Fitting a minibinder to a Methanofollis DGC domain protein

The binder covers a mostly helical, strongly acidic surface on a DGC domain protein from Methanofollis, where glutamates and aspartates lie alongside leucine and tryptophan. All structures and binding outcomes here come from computed models, not measurements.

Target sequence, possibly one domain of the protein: MAVETGCSCGCGGEGEGEGKKRIIFPCAGASNVGQLTNIAALELEDEGYGTFACTVKLAAGAAEMKEQCREADEIVVLDGCPNRCAATVAAAQGIEPDQAVVVSELGIETSHNFEISDEEIEIVLGAVWEGQGRGEKRAPHDHAGDCTCGCGRK

Starting binder, 91 residues: RRFLRRLSAEEQILSEFFRKVMKILRRFFASLDISIERRTRIRKKLFKSIKEEEAELLKNRNISPDIFSDEEIEKYAERQKKFIEELAKNN

This is the structural model for those sequences.
């Protein structure tokens, strides 16, 4: 059954040690949970989960940012609160995130107290790596051997 | 980390050590074939255990940069992977 792969996905070309190419848009809002999204995006890039990108540039409709999104395997959106401003920015640009995390829904109280603990940072990082926010469009790693992962983005 | 709080030399050494360990463990967690709920429970137990160990090491003040080589980081991470696997069996 050599179904031909004319399938659009290039994921089969990812070598050993490579992961999905993800772009991460934090809301970076003016609350503890909003600031956590920016801190988390920095740490996620350092850990190799994805590339921290400028949500404001996306909101401005910058062509190079939209091209980066088209080249990416997954789009990750981190919002501090249920207003989901970063998700709204993505939607306005025609982008549906593959992963959308709302920090306040992880059990972190929203406040204007900007003292952020290591525990709170670990909660957000863990949630992202564990796949929180991947509703019906879960990462297609059950298709990884079929070179279908992330095809929806390119 | 807190806003502008300065860390002591010992705190900086331990923070960097455990950050590197957690980086390895988060990748390992992502590879486990278990539900998100179970991963969350195990992660919380793991983090609590690591913070307790960090606090004990700070109390004893026998912290040297030499003990945080890449080899020691990997050895610690391997022990924690076994702990995670045991938790996954029972949770």
């Amino acid at each position: 059954m050599a179904v031909e792969t004319g399938c659009s996905c290039g994921c089969g070309g990812e070598g050993e040690g490579e992961g999905k190419k993800r772009i991460i848009f934090p809301c970076a809002g003016a609350s503890n949970v909003g600031q956590l999204t920016n801190i988390a995006a920095l740490e996620l890039e350092d850990e190799g989960y994805g590339t921290f990108a400028c949500t404001v540039k996306l909101a401005a409709g910058a062509a190079e940012m939209k091209e980066q999104c088209r080249e990416a395997d997954e789009i990750v959106v981190l919002d501090g609160c249920p207003n989901r401003c970063a998700a709204t920015v993505a939607a306005a640009q025609g982008i549906e995130p593959d992963q959308a995390v709302v920090v306040s829904e992880l059990g972190i109280e929203t406040s204007h107290n900007f003292e952020i603990s290591d525990e709170e940072i670990e909660i957000v990082l863990g949630a992202v790596w564990e796949g929180q926010g991947r509703g019906e469009k879960r990462a297609p790693h059950d298709h990884a051997g079929d070179c279908t992962c992330g095809c929806g983005r390119k | 980390r807190r806003f502008l709080r300065r860390l002591s030399a010992e705190e900086q050494i331990l923070s960097e050590f455990f950050r590197k360990v957690m980086k390895i463990l988060r990748r390992f967690f992502a590879s486990l074939d278990i539900s998100i709920e179970r991963r969350t429970r195990i992660r919380k137990k793991l983090f609590k255990s690591i913070k307790e160990e960090e606090a004990e090491l700070l109390k004893n003040r026998n912290i040297s940069p030499d003990i945080f080589s890449d080899e020691e980081i990997e050895k610690y991470a391997e022990r924690q992977k076994k702990f995670i696997e045991e938790l996954a069996k029972n949770n």

The binder's first helix faces target Asp46, Glu47, Glu122, Leu125 and Trp129, while its second runs from target Glu119 to Gln132. Mutations are always in the binder, and each mutant is compared with the parent, the best design so far.

1. What do M22R, R27Y, A30L and F47V do together? Binder Met22 grazes target Glu122, and binder Ala30 grazes target Trp129. The binder's Arg27 lies against that tryptophan and hydrogen-bonds to the backbone of target Glu47, while its Phe47 rests on target Glu119 and Glu122. The mutant is predicted to bind worse, with no reliable placement on the target. Removing Arg27 or shrinking Phe47 may be responsible, but the effects cannot be separated.

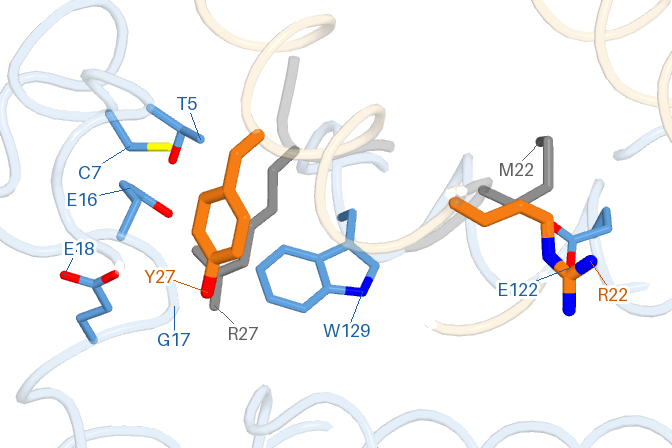
R27Y and M22R with target residues including Glu122 and Trp129; in close-ups the old side chain is gray, the new one orange and the target's residues blue. Throughout, dashed lines are the polar contacts of just the one model drawn; the description keeps to bonds found in a majority of the models.

2. How does the binder respond to R1I with R43A? Its Arg1 only brushes target Ile116, whereas its Arg43 lies against target Gly126 and forms a salt bridge with Glu130. Predicted binding is worse, and the model finds no dependable pose. Alanine cannot pair with a carboxylate, which makes R43A the likelier cause, though this mutant does not isolate it.

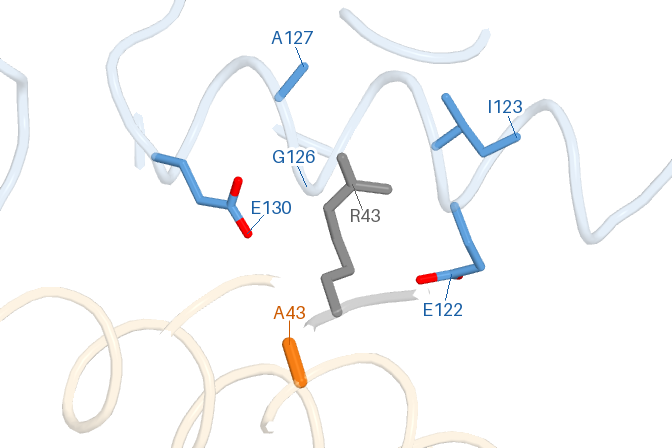
R43A with target Glu122, Gly126 and Glu130.

3. What comes of R1Q, Q12E, I36F and K44Q? Binder Arg1 skims target Ile116, binder Ile36 sits against target Gln132, and the binder's Gln12 and Lys44 have no lasting contact. This mutant is predicted to bind better and becomes the parent, with all four mutations. The pose shifts, and binder Phe36 spreads across target Ala127, Glu130 and Gln132. Binder Gln44 lightly meets target Glu119 and Ile123, and binder Arg39 gains a salt bridge to target Glu130. The broader aromatic side chain plausibly helps, but the credit belongs to the set.

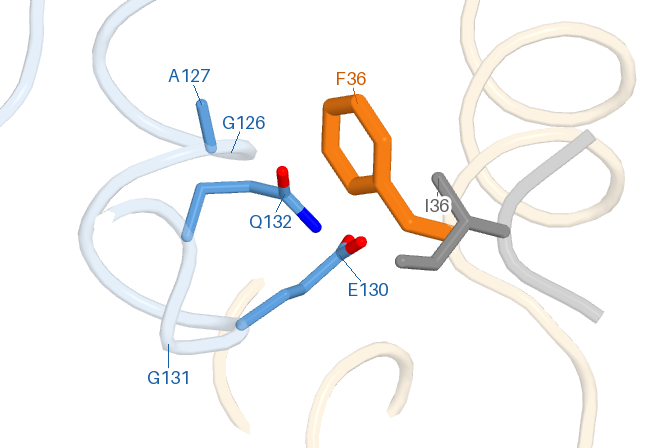
I36F with target Ala127, Glu130 and Gln132.

4. What does F3Y do in the binder's opening loop, where Phe3 leans on target Gln35? Predicted binding is about the same, so the parent stays. The tyrosine holds no regular contact with the target, suggesting that the original one contributes little.

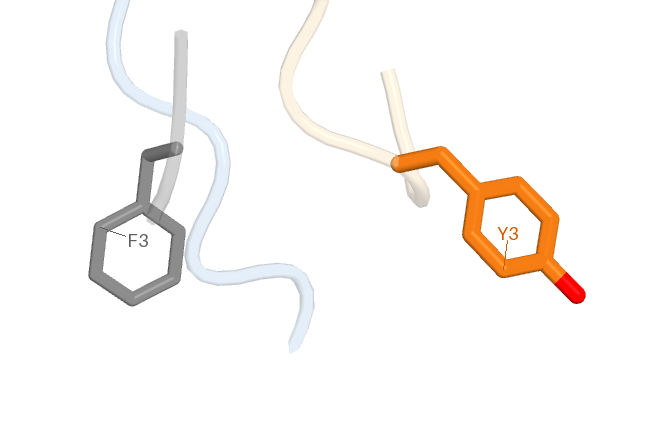
F3Y, with the old binder laid onto the new pose and no target residue close enough to draw.

5. How do V21L and K23R fare? Both are in the binder's first helix, where Val21 makes no consistent target contact and Lys23 rests against target Glu47. The pair is predicted to bind better, and both mutations pass into the new parent. Binder Arg23 forms salt bridges with target Glu43, Asp46 and Glu47, and binder Phe18 settles against target Asp118 and Glu122. Arginine's wide, charged tip probably suits the acidic cluster, although Leu21, still clear of the target, could help indirectly.

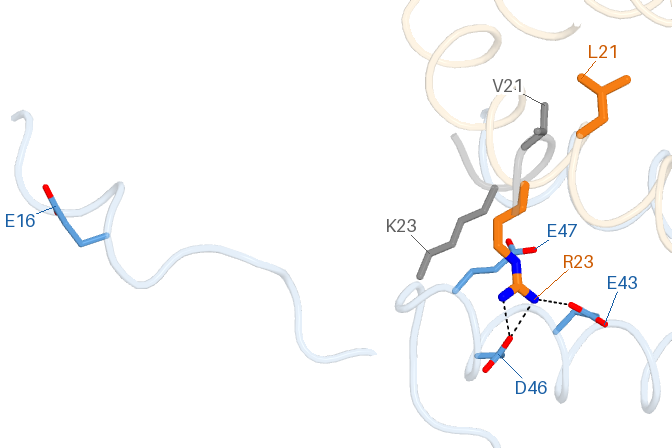
K23R and V21L with target Glu43, Asp46 and Glu47.

6. What about S35E, at a binder loop serine with no stable target contact? The mutant is predicted to bind far worse. The glutamate finds no partner either, but the pose moves: binder Phe18 loses target Asp118 and Glu122, and its neighbour in the second helix, binder Phe36, loses target Ala127. A few contacts form elsewhere. Added negative charge or an altered loop might cause the shift, but the contacts do not settle it.

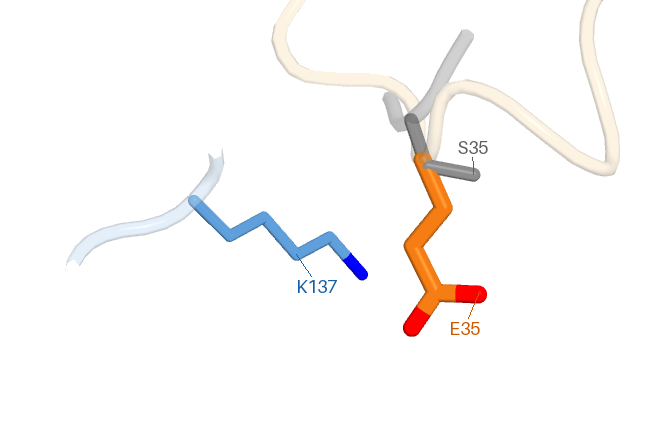
S35E with target Lys137.

7. What follows from R5M, M22L, R26T and I34V? Binder Arg5 lies against target Glu115 and binder Met22 against target Glu122, while binder Ile34 has no persistent contact. The binder's Arg26 forms salt bridges with target Glu47 and Glu122 and lies across Leu125 and Trp129. The prediction is for far worse binding, without a trustworthy pose. Threonine is short and uncharged, so R26T is a natural suspect among the four.

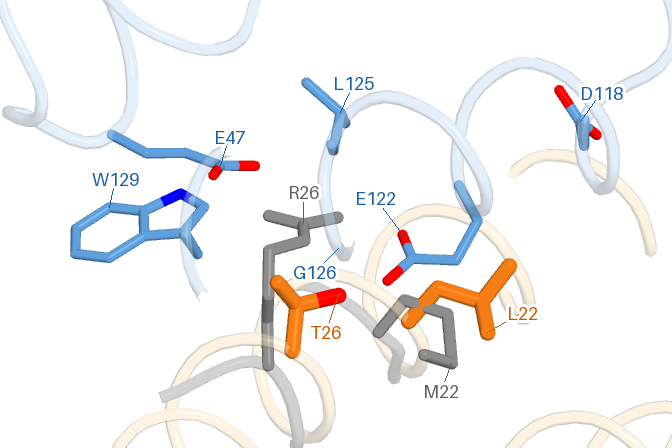
R26T and M22L, laid onto the earlier design's pose, with target Glu47, Glu122, Leu125 and Trp129.

8. And R26L alone, which puts a hydrophobic side chain where the binder's arginine meets those same target acids, Leu125 and Trp129? It too is predicted to bind far worse, and cannot be docked with confidence. Leucine, like threonine, lacks arginine's charge and reach. The site seems to need a long stem for its nonpolar part and a positive tip for its glutamates.

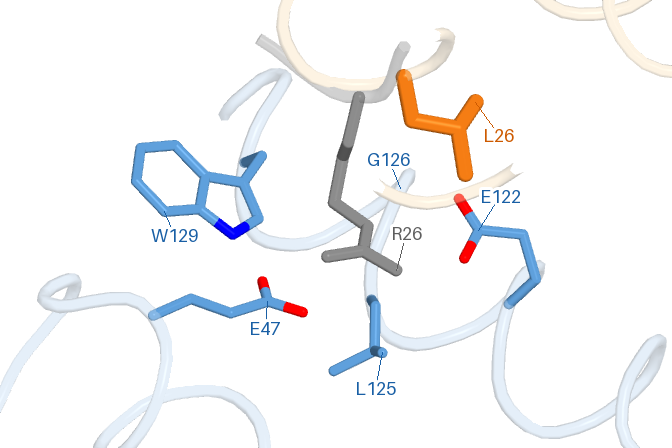
R26L, laid onto the earlier design's pose, with target Glu47, Glu122, Leu125 and Trp129.

9. Where do Q1S, F18L, R27L and F36G lead? Binder Gln1 has no regular contact. Binder Phe18 covers target Asp118, Glu119 and Glu122, binder Arg27 lies on target Trp129, and binder Phe36 meets target Ala127 and Gln132. Far worse binding is predicted, and no convincing pose emerges. Shrinking several contacting side chains probably strips away too much surface, though no one mutation can be blamed.

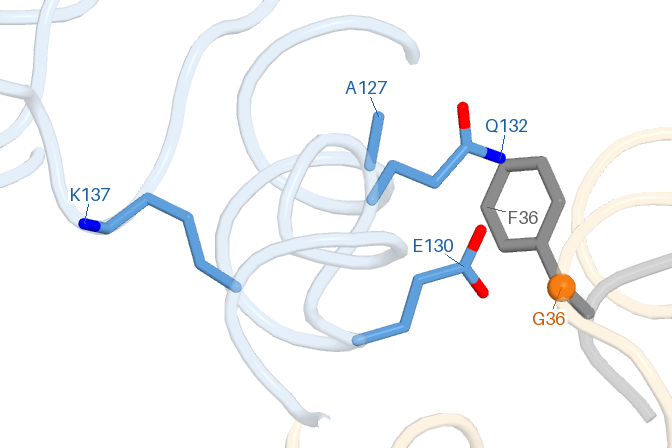
F36G with target Ala127, Glu130 and Gln132.

10. What is the effect of R2L with L32E? Both sit in binder loops, where Arg2 just reaches target Phe114 and Glu115, and Leu32 keeps no target contact. This mutant is predicted to bind far worse, with its placement uncertain. Such sparse contacts do not explain the drop. Both mutations make the binder less positive, which may count against it on an acidic surface, and Leu32 may also support the binder's fold.

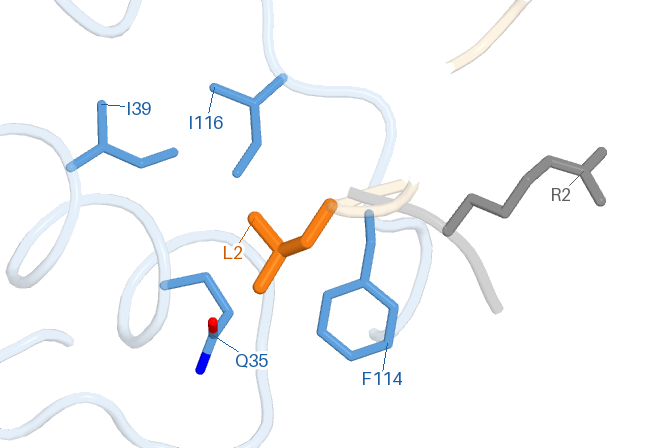
R2L, laid onto the earlier design's pose, with target Phe114 and Ile116.

11. How does the combination of F3Y, L4G, F29L and R39S turn out? Binder Phe3 leans on target Gln35, and binder Leu4 has no lasting contact. At target Glu130, the binder's Phe29 makes glancing contact and its Arg39 sits more closely. Binding is predicted to be worse. Binder Ser39 hydrogen-bonds to target Glu130, but the pose shifts and binder Phe18 leaves target Asp118 and Glu122. F3Y made little difference in an earlier parent, so the cause probably lies among the other mutations.

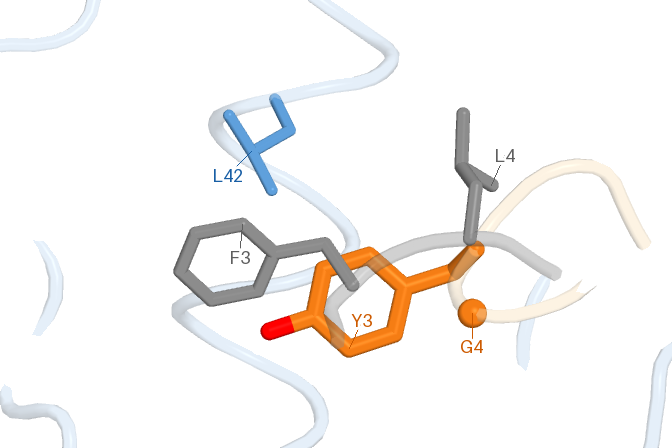
F3Y and L4G, with the old binder laid onto the new pose, beside target Leu42.

12. What does K51R change in the binder's second helix, where Lys51 scarcely reaches target Glu119? The mutant is predicted to bind better and takes over as parent. Binder Arg51 forms salt bridges with target Asp118 and Glu119. The charge is unchanged, so the gain probably comes from arginine's extra reach and its ability to engage neighbouring carboxylates together.

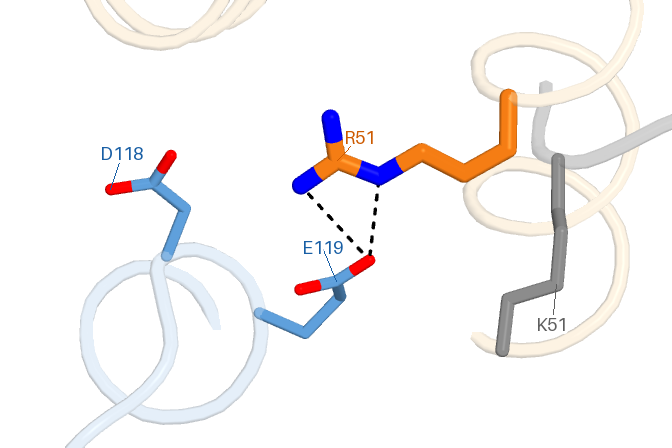
K51R with target Asp118 and Glu119.

13. How does R43N do, replacing a binder arginine that forms a salt bridge with target Glu130? It is predicted to bind worse. The asparagine keeps no hold on the target, the pose shifts, and binder Arg27 loses its hydrogen bond to the backbone of target Glu47. Like alanine earlier, asparagine appears too short and lacks the charge for this position.

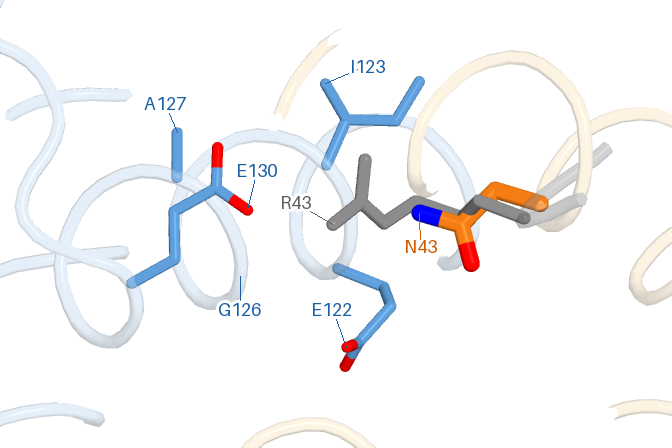
R43N with target Glu122, Gly126 and Glu130.

14. What happens with F18V, where the binder's ring rests on target Asp118 and Glu119? The model predicts far worse binding. The valine only grazes target Asp118, and binder Ser15 loses its hydrogen bond to that residue. New contacts elsewhere, including a salt bridge from binder Arg39 to target Glu130, do not compensate. A broad ring probably covers the carbon stems of these acids as valine cannot, and valine also suits a helix less well.

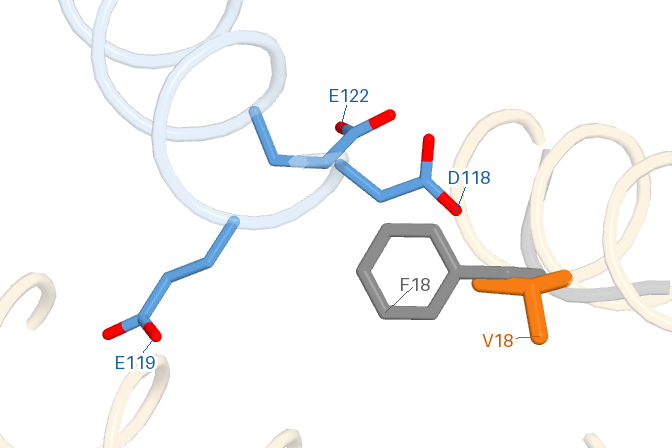
F18V with target Asp118, Glu119 and Glu122.

15. What does R39A do, given that binder Arg39 lies against target Glu130? This mutant is predicted to bind better and becomes the parent. The alanine hardly meets the target, but binder Arg26 gains a salt bridge to target Glu43 and binder Arg43 comes to rest on target Glu122, while a few other contacts lapse. Arg39 may be dispensable because Arg43 already pairs with target Glu130, and its removal may let the helices settle. The earlier R39S came with other mutations, so it does not contradict this.

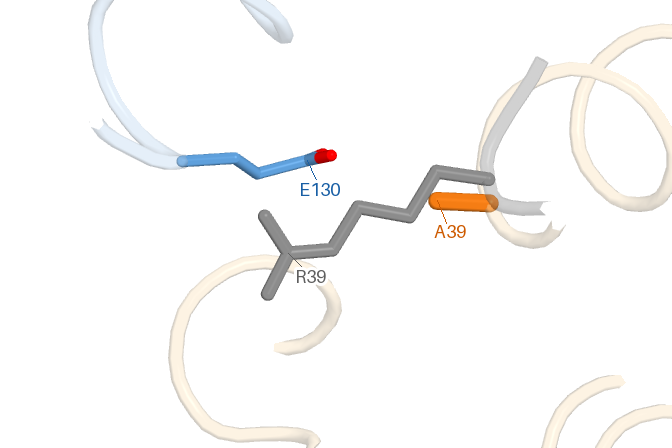
R39A, with the old binder laid onto the new pose, beside target Glu130.

The best design carries R1Q, Q12E, V21L, K23R, I36F, R39A, K44Q and K51R. It is predicted to bind far better than the starting binder, and its interface is modelled with confidence.

Final sequence: QRFLRRLSAEEEILSEFFRKLMRILRRFFASLDISFERATRIRQKLFKSIREEEAELLKNRNISPDIFSDEEIEKYAERQKKFIEELAKNN

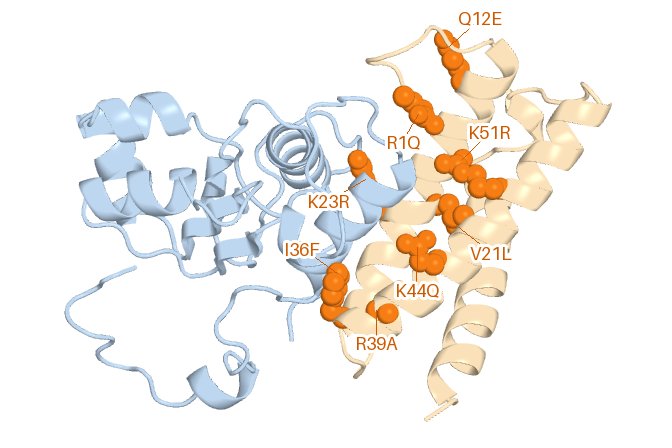
The whole final complex, with the target pale blue, the binder pale orange and side chains that differ from the start as orange spheres.

The predictions favor arginines that reach this target's acids. Binder Arg26 links target Glu43, Glu47 and Glu122 while covering Leu125 and Trp129. Binder Arg43 pairs with target Glu130, and binder Arg51 with target Asp118 and Glu119. The binder's Arg19 and Arg23 serve target Glu43 and Asp46, and its Arg27 meets target Glu47 and Trp129, though these were not tested singly.

They also favor broad aromatic side chains, most clearly binder Phe18 over target Asp118 and Glu122. With less direct evidence, binder Phe36 suits target Leu106, Ala127 and Gln132, and binder Phe47 suits target Glu119 and Glu122.

The models argue against short, uncharged residues at binder positions 26 and 43, a small side chain at 18, and glutamate at 35 and possibly 32. Positive charge appears most useful where it has a partner of its own: at binder position 39, alanine is favored over arginine.